Nanobody mutations against a Eubacteriales Hpt domain

A phenylalanine, sharing a helix with a leucine and two lysines, marks the site considered here on an Hpt domain from Eubacteriales. All structures and outcomes below are computed predictions rather than measurements.

Target sequence: MTLEQFYDTIGGDYKKTISRLSSEALVKKFVLKYADDRTCLELADAIESQDWSAAFRAAHTLKGIALNLGFDSLYTVSSELTEVLRGGRPLTDMSLWTAVDAGNANIVRAIGEIDA

Starting nanobody: QVQLQESGGGLVQAGGSLRLSCAASGNNYRFVFMGWYRQAPGKEREFVAGIFIDGSTLYADSVKGRFTISRDNAKNTVYLQMNSLKPEDTAVYYCAVLAINYLDSGELYLYWGQGTQVTVSS

The predicted pose of the binder on its target:
């Protein structure tokens, strides 16, 4: 699929992201590098070990990545998760984490389908 | 807060060379991308060159082969060696960095320098 089709698949904003970074080639390179980003794995590990301060930092980093790369659907759910975890508060409802995890998995899967 | 210090701009004759540098500073930041954009009068800002923390690079087609980007990770400084300069390279050159804060609730954010003028006369 094209980079534009990728953004449609993951619920993102292609045109806004191209405008922000002023280069489709640069956006594509960042998107391809996201597949190797470990932030969502760190978030999963922090939640499992109940390290809520680390979970907050990882969620906040993921939110920032999603914002800068135009991953609007992931940005929405990671932003909500960030606010629930703010101040190192325990996560009591796993539905936000489940949504973040699924959103990340969808993005990583879709990256594998982008034309070379 | 991230601060960017650009230097190395100026006036040069066509065929000449300039070296731009941009030092990024900020406590507890990791600079995952550093690069250069430029804006000529009456034109939109365009990407010139970038380098990732892993050393991989990307160049705009218009500068490929003439410009070389490099970074010093210990100094958080990016350099743009501009050779074989042409009048069409005349622009304000902006440093841009993408940074992660290690210690606080800071987001991953794109920071911009204030720009340095490059003028290439014929």

Numbering is sequential along each chain, not by an antibody scheme. Mutations are always in the binder, and each mutant is compared with the parent sequence, the best design so far, which only an improvement replaces.

In CDR2, Phe52 rests against target Leu26, Lys29, Phe30 and Lys33, while Leu98 in CDR3 also meets target Phe30. What is the expected affinity change for F52L with L98A?

Prediction: A large decrease. No reliable binding pose emerges, probably because smaller side chains leave the hydrophobic patch poorly covered.

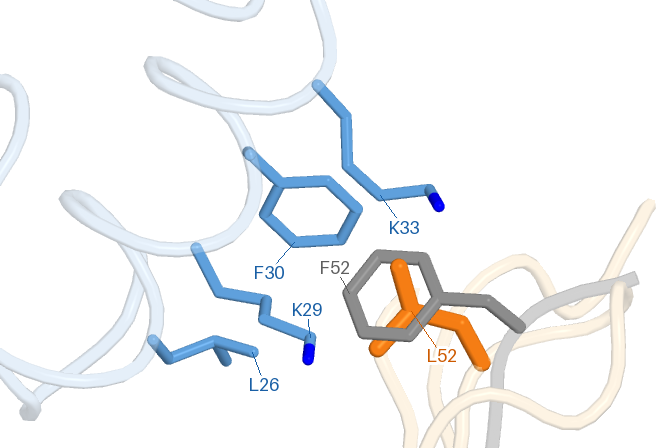
F52L beside target Leu26, Lys29, Phe30 and Lys33, with the old side chain gray, the new one orange and target residues blue. Here and below, any dashes link polar atoms that lie close in one sampled model; the text goes by what most predictions agree on, which may be fewer bonds.

Val32 in CDR1 has no stable contact, and Ser56 in CDR2 hydrogen-bonds to target Lys33. Would V32Y with S56D be expected to raise or lower binding?

Prediction: Raise it, most likely, and both mutations enter the parent sequence. Asp56 forms salt bridges with target Lys29 and Lys33, while Tyr32 grazes target Thr61. Charge pairing is a plausible reason, though neither mutation is tested alone.

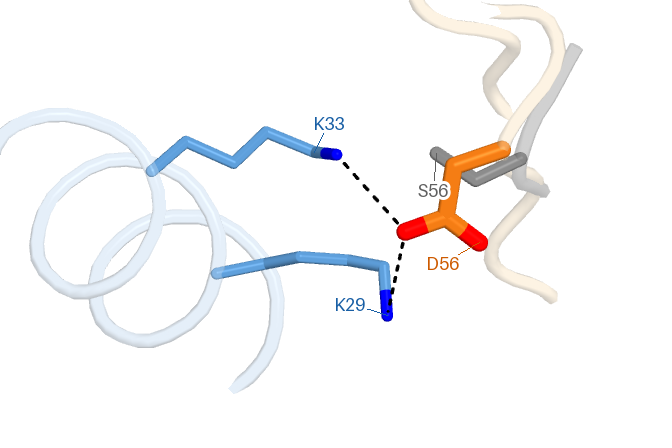
S56D with target Lys29 and Lys33.

In CDR3, Ser105 makes a backbone hydrogen bond to target His60. Leu108 makes one to target Asn68 and lies against target Gly64 and Ile65. Would you expect S105G with L108F to help engagement?

Prediction: No, engagement seems unaffected. Both positions keep their contacts, which may explain the tolerance. Neither mutation is kept.

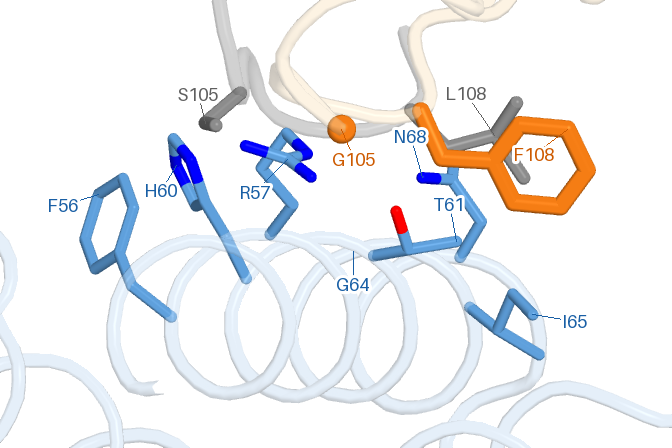
S105G and L108F with target His60, Gly64, Ile65 and Asn68.

Phe33 in CDR1 covers target Leu26 and Phe30, as does the binder's Phe52. Up, down, or flat: binding after F33L with F52G?

Prediction: Sharply down. The binder finds no convincing placement, suggesting that leucine and glycine cannot replace the broad aromatic surfaces.

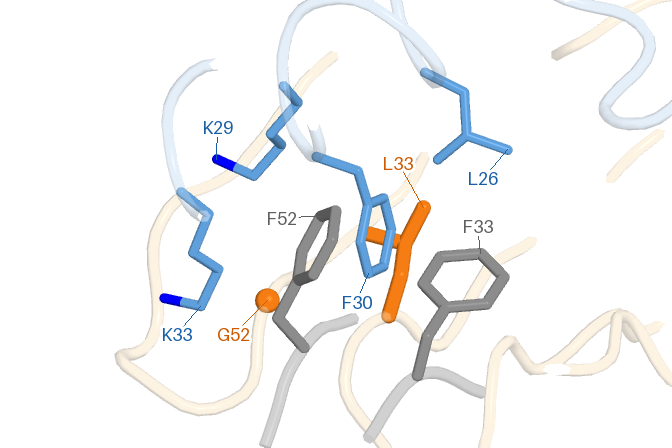
F33L and F52G with target Leu26, Lys29, Phe30 and Lys33.

Asp54 in CDR2 forms a salt bridge with target Lys33, and Leu108 sits against target Gly64 and Ile65. What affinity change is expected for D54W with L108Y?

Prediction: A large decrease. The pose becomes uncertain. Lost charge pairing, added bulk or a buried hydroxyl could each contribute.

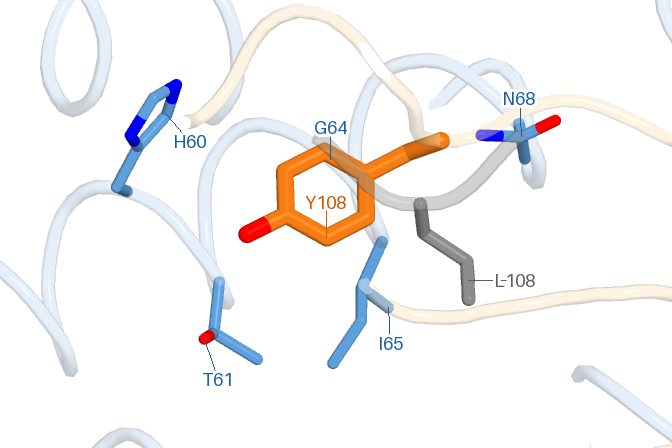
L108Y, overlaid on the parent's pose, with target Gly64, Ile65 and Asn68.

The binder's Tyr32 brushes target Thr61, and its Ser105 backbone bonds to target His60. Relative to the parent sequence, should Y32H with S105D raise or lower binding?

Prediction: Lower it, most likely. Asp105 keeps the bond and adds packing against target His60, but His32 has no lasting contact and binder Ile100 leaves target Thr61. Those losses may outweigh the gain.

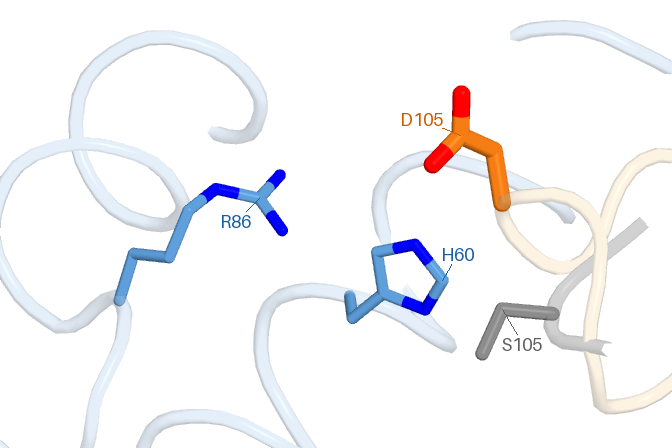
S105D with target His60 and Arg86, the old binder overlaid on the new pose.

Asp56 pairs with target Lys29 and Lys33, while Leu110 in CDR3 skims target Arg20, Leu21 and Asn68. Would you expect D56Y with L110P to help engagement?

Prediction: No, it should greatly hinder engagement. No dependable complex is modelled. Tyrosine lacks the negative charge, and proline may distort the backbone.

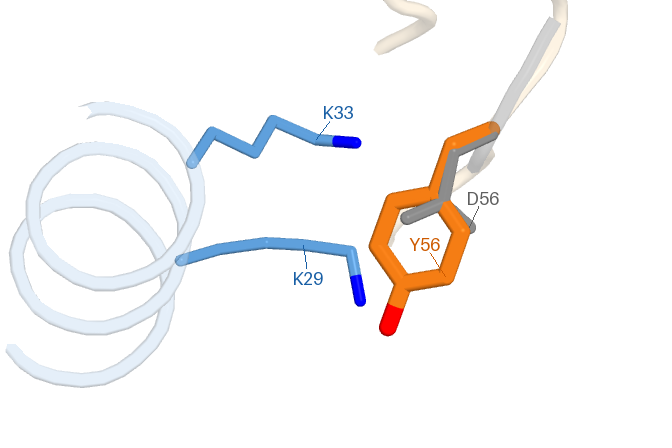
D56Y, overlaid on the parent's pose, with target Lys29 and Lys33.

Asp56 bridges the target's lysines, and Leu108 meets target Gly64, Ile65 and Asn68. Up, down, or flat: binding after D56S with L108I?

Prediction: Far down, with no reliable pose. The starting design docks with Ser56, so isoleucine's branching near the backbone may be a problem beyond the lost salt bridges.

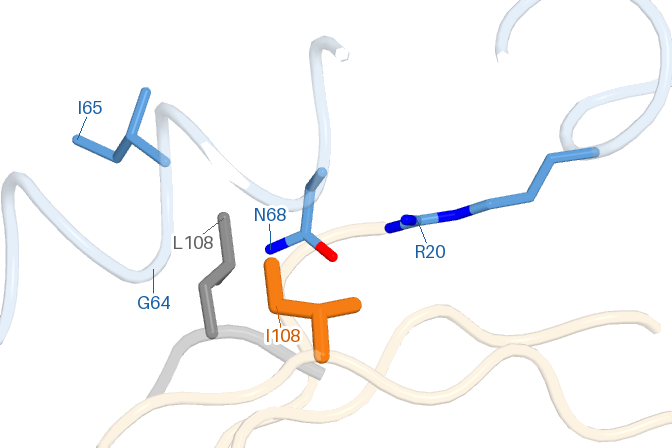
L108I with target Arg20, Gly64, Ile65 and Asn68.

Ser105 bonds to target His60, while Glu107 in CDR3 leans on that histidine and forms a salt bridge with target Lys63. What is the expected affinity change for S105E with E107G?

Prediction: An increase, and both mutations are carried forward. Glu105 keeps the backbone bond and adds packing against target His60, the Gly107 backbone bonds to target Thr61, and Tyr32 reaches target Phe30. Glycine may let the loop settle better, offsetting the lost salt bridge and Leu108's lost packing on target Ile65 and bond to Asn68.

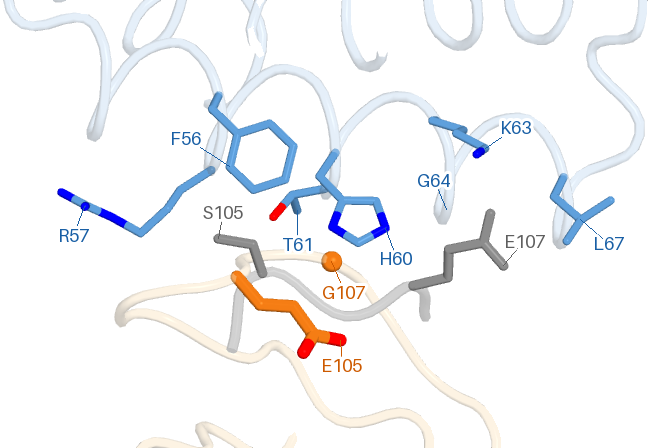
S105E and E107G with target His60, Thr61 and Lys63.

Phe52 spans target Leu26, Lys29, Phe30 and Lys33, and Gly107 bonds to target Thr61. Should F52K with G107T raise or lower binding?

Prediction: Lower it greatly, most likely. No credible pose remains. The target's lysines may repel the new one, and threonine may restrict the loop.

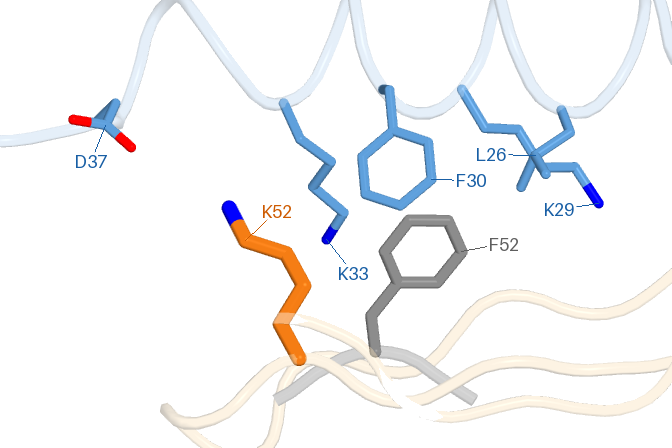
F52K with target Leu26, Lys29, Phe30, Lys33 and Asp37.

The binder's Phe33 and Phe52 share target Leu26 and Phe30. Would you expect F33Y with F52H to help engagement?

Prediction: No, it should hinder engagement severely. The binder has no clear placement although both residues remain aromatic, suggesting that this patch prefers nonpolar rings.

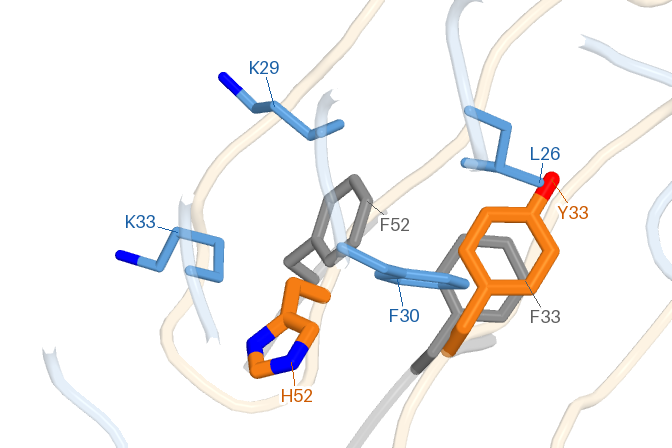
F33Y and F52H with target Leu26, Lys29, Phe30 and Lys33.

Neither Tyr29 in CDR1 nor Ile53 in CDR2 consistently touches the target. Up, down, or flat: binding after Y29D with I53G?

Prediction: Up, and both join the parent sequence. Neither new residue makes steady contact, so the effect is presumably indirect. Tyr32 shifts from target Phe30 to Ile65. The binder's Asp104 and Gly106 gain backbone bonds to target His60 and Thr61 respectively, while Gly107 loses its bond to that threonine.

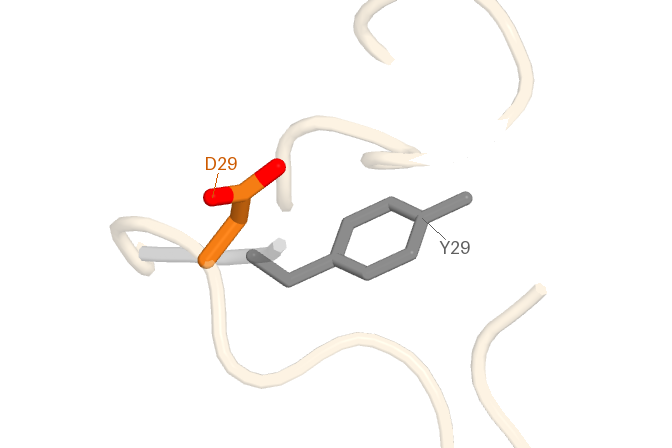
Y29D, with no target residue close enough to draw.

In CDR3, Leu98 contacts target Phe30 and Asn68, while Leu103 has no regular partner. What affinity change is expected for L98M with L103D?

Prediction: None to speak of, so the parent sequence stands. Met98 keeps the same contacts and Asp103 stays free, so one hydrophobic side chain apparently substitutes for another at 98.

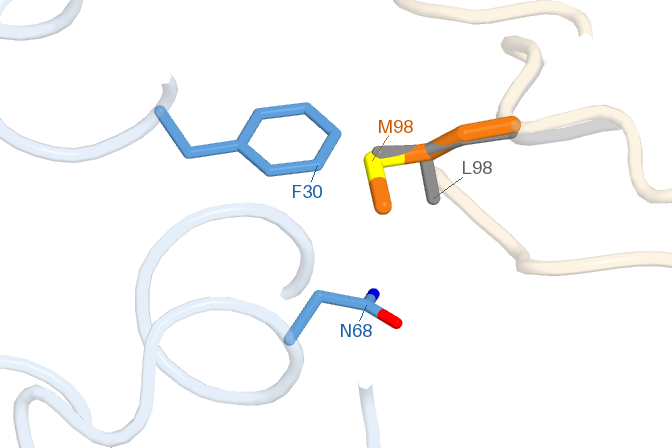
L98M with target Phe30 and Asn68.

Phe33 covers target Leu26 and Phe30, and the Gly107 backbone now bonds to target His60. Should F33S with G107Q raise or lower binding?

Prediction: Lower it substantially, most likely. Ser33 retains only target Phe30, Gln107 rests on target His60 without the bond, and Gly106 loses its bond to the target's Thr61 backbone. Both hydrophobic cover and loop fit probably suffer.

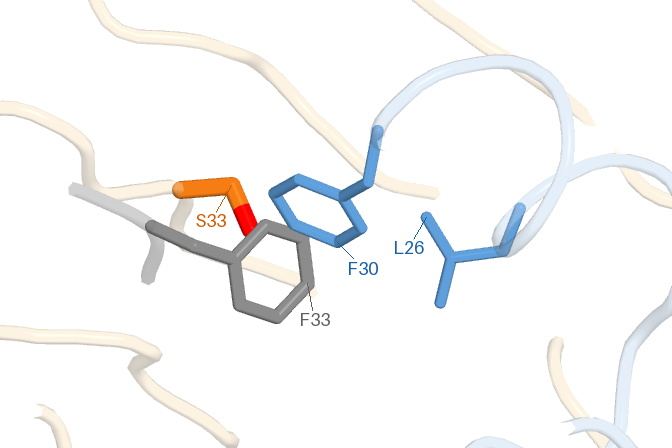
F33S with target Leu26 and Phe30.

Thr57 in CDR2 grazes target Lys29, and Tyr109 in CDR3 grazes target His60. Would you expect T57V with Y109M to help engagement?

Prediction: No, it should hinder engagement. Val57 keeps its light contact, while Met109 brushes target Asn68. Glu105 trades packing on target Phe56 for a salt bridge with target Arg86, and Gly106 loses its bonds to target Thr61, suggesting a less favorable loop position.

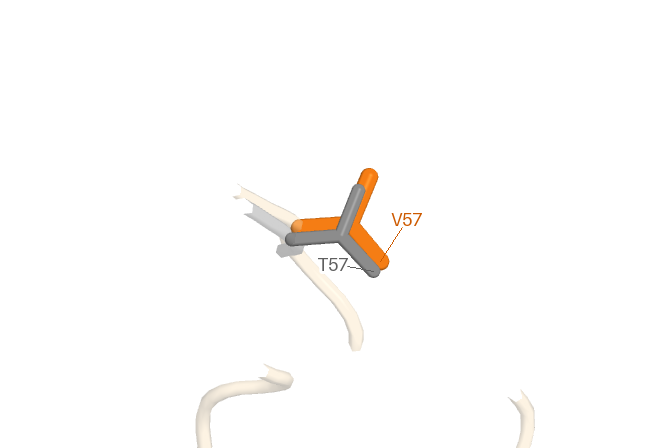
T57V, with no target residue close enough to draw.

Leu58 in CDR2 lies against target Ala25, Leu26 and Lys29, and Tyr109 skims target His60. Up, down, or flat: binding after L58F with Y109F?

Prediction: Down. Both keep their partners, but Phe52 leaves target Leu26, Asp56 loses packing against target Lys33, and Gly107 loses its bond to target His60. A ring at 58 may crowd its neighbors.

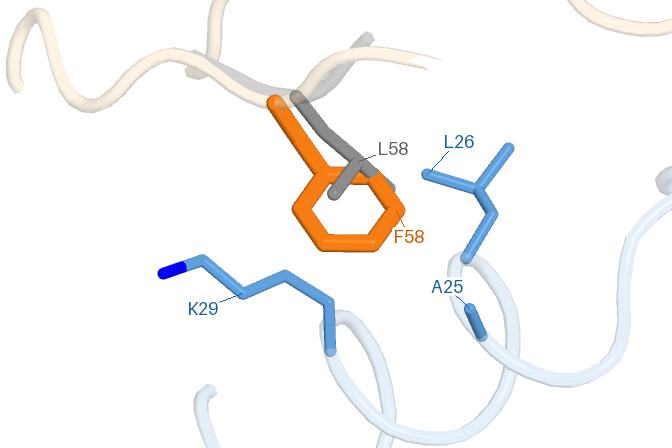
L58F with target Ala25, Leu26 and Lys29.

Phe33 rests on target Leu26 and Phe30, while Tyr109 lightly meets target His60. What is the expected affinity change for F33M with Y109N?

Prediction: A decrease. Met33 keeps both partners and Asn109 brushes target Asn68, but Asp104 and Gly106 lose backbone bonds to target His60 and Thr61 respectively. Tyr109 may support the loop, though it is never changed alone.

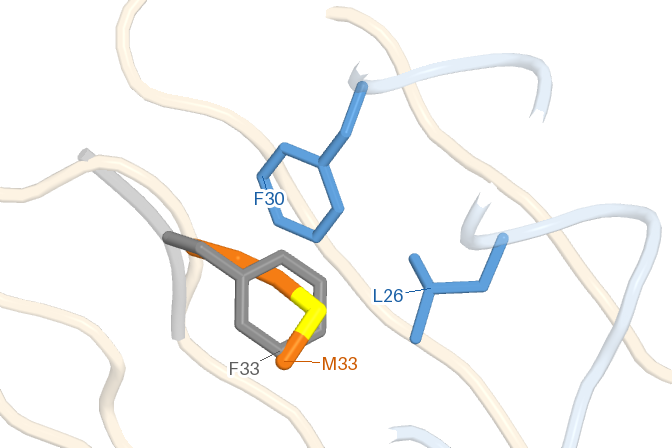
F33M with target Leu26 and Phe30.

Asp56 pairs with target Lys29 and Lys33, and Gly106 bonds backbone to backbone with target Thr61. Should D56N with G106F raise or lower binding?

Prediction: Lower it, most likely. Asn56 hydrogen-bonds to target Lys33 but cannot form salt bridges. Phe106 reaches target Arg57 and still bonds to target Thr61, though no longer to its backbone. Either loss could be responsible.

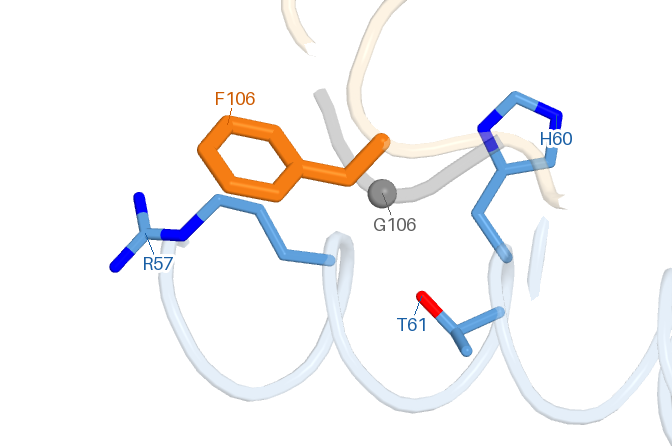
G106F with target Arg57, His60 and Thr61.

Glu105 touches target Phe56 and bonds to target His60, while Gly106 holds target Thr61. Would you expect E105Y with G106L to help engagement?

Prediction: No, it should strongly hinder engagement. Tyr105 lies on target His60, and Leu106 bonds to it while touching target Arg57. However, the earlier backbone bonds from binder positions 104 to 107 disappear, perhaps because bulk displaces the loop.

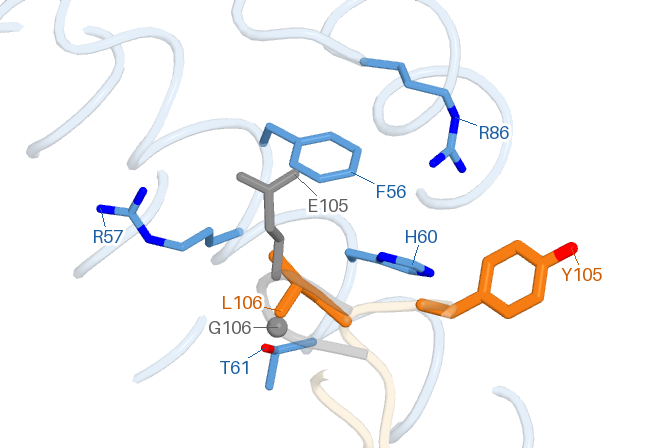
E105Y and G106L with target Phe56, Arg57, His60 and Thr61.

The best design carries Y29D, V32Y, I53G, S56D, S105E and E107G. It is predicted to bind far better than the start, with a confidently modelled interface.

Final sequence: QVQLQESGGGLVQAGGSLRLSCAASGNNDRFYFMGWYRQAPGKEREFVAGIFGDGDTLYADSVKGRFTISRDNAKNTVYLQMNSLKPEDTAVYYCAVLAINYLDEGGLYLYWGQGTQVTVSS

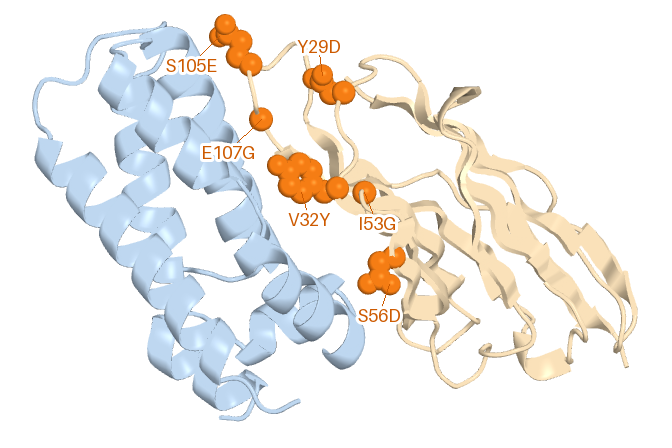
The final complex, target pale blue and binder pale orange, with side chains that differ from the start as orange spheres.

The predictions favor nonpolar cover over target Leu26 and Phe30, supplied by binder Phe33, Phe52, Leu58 and leucine or methionine at 98, with framework Tyr37 and Phe47 alongside. They also favor negative charge at binder 54 and 56, facing the target's Lys29 and Lys33 patch.

Along target His60 and Thr61, they favor CDR3 backbone hydrogen bonds, with glutamate at binder 105, glycines at 106 and 107, and Tyr109 retained. Binder Tyr32 and Leu108 cover target Ile65.

Because the mutations come in pairs, individual preferences remain inferences. Still, the predictions argue against small or polar residues at binder 33 and 52, loss of charge at 54 or 56, and extra bulk at 58, 106 or 107.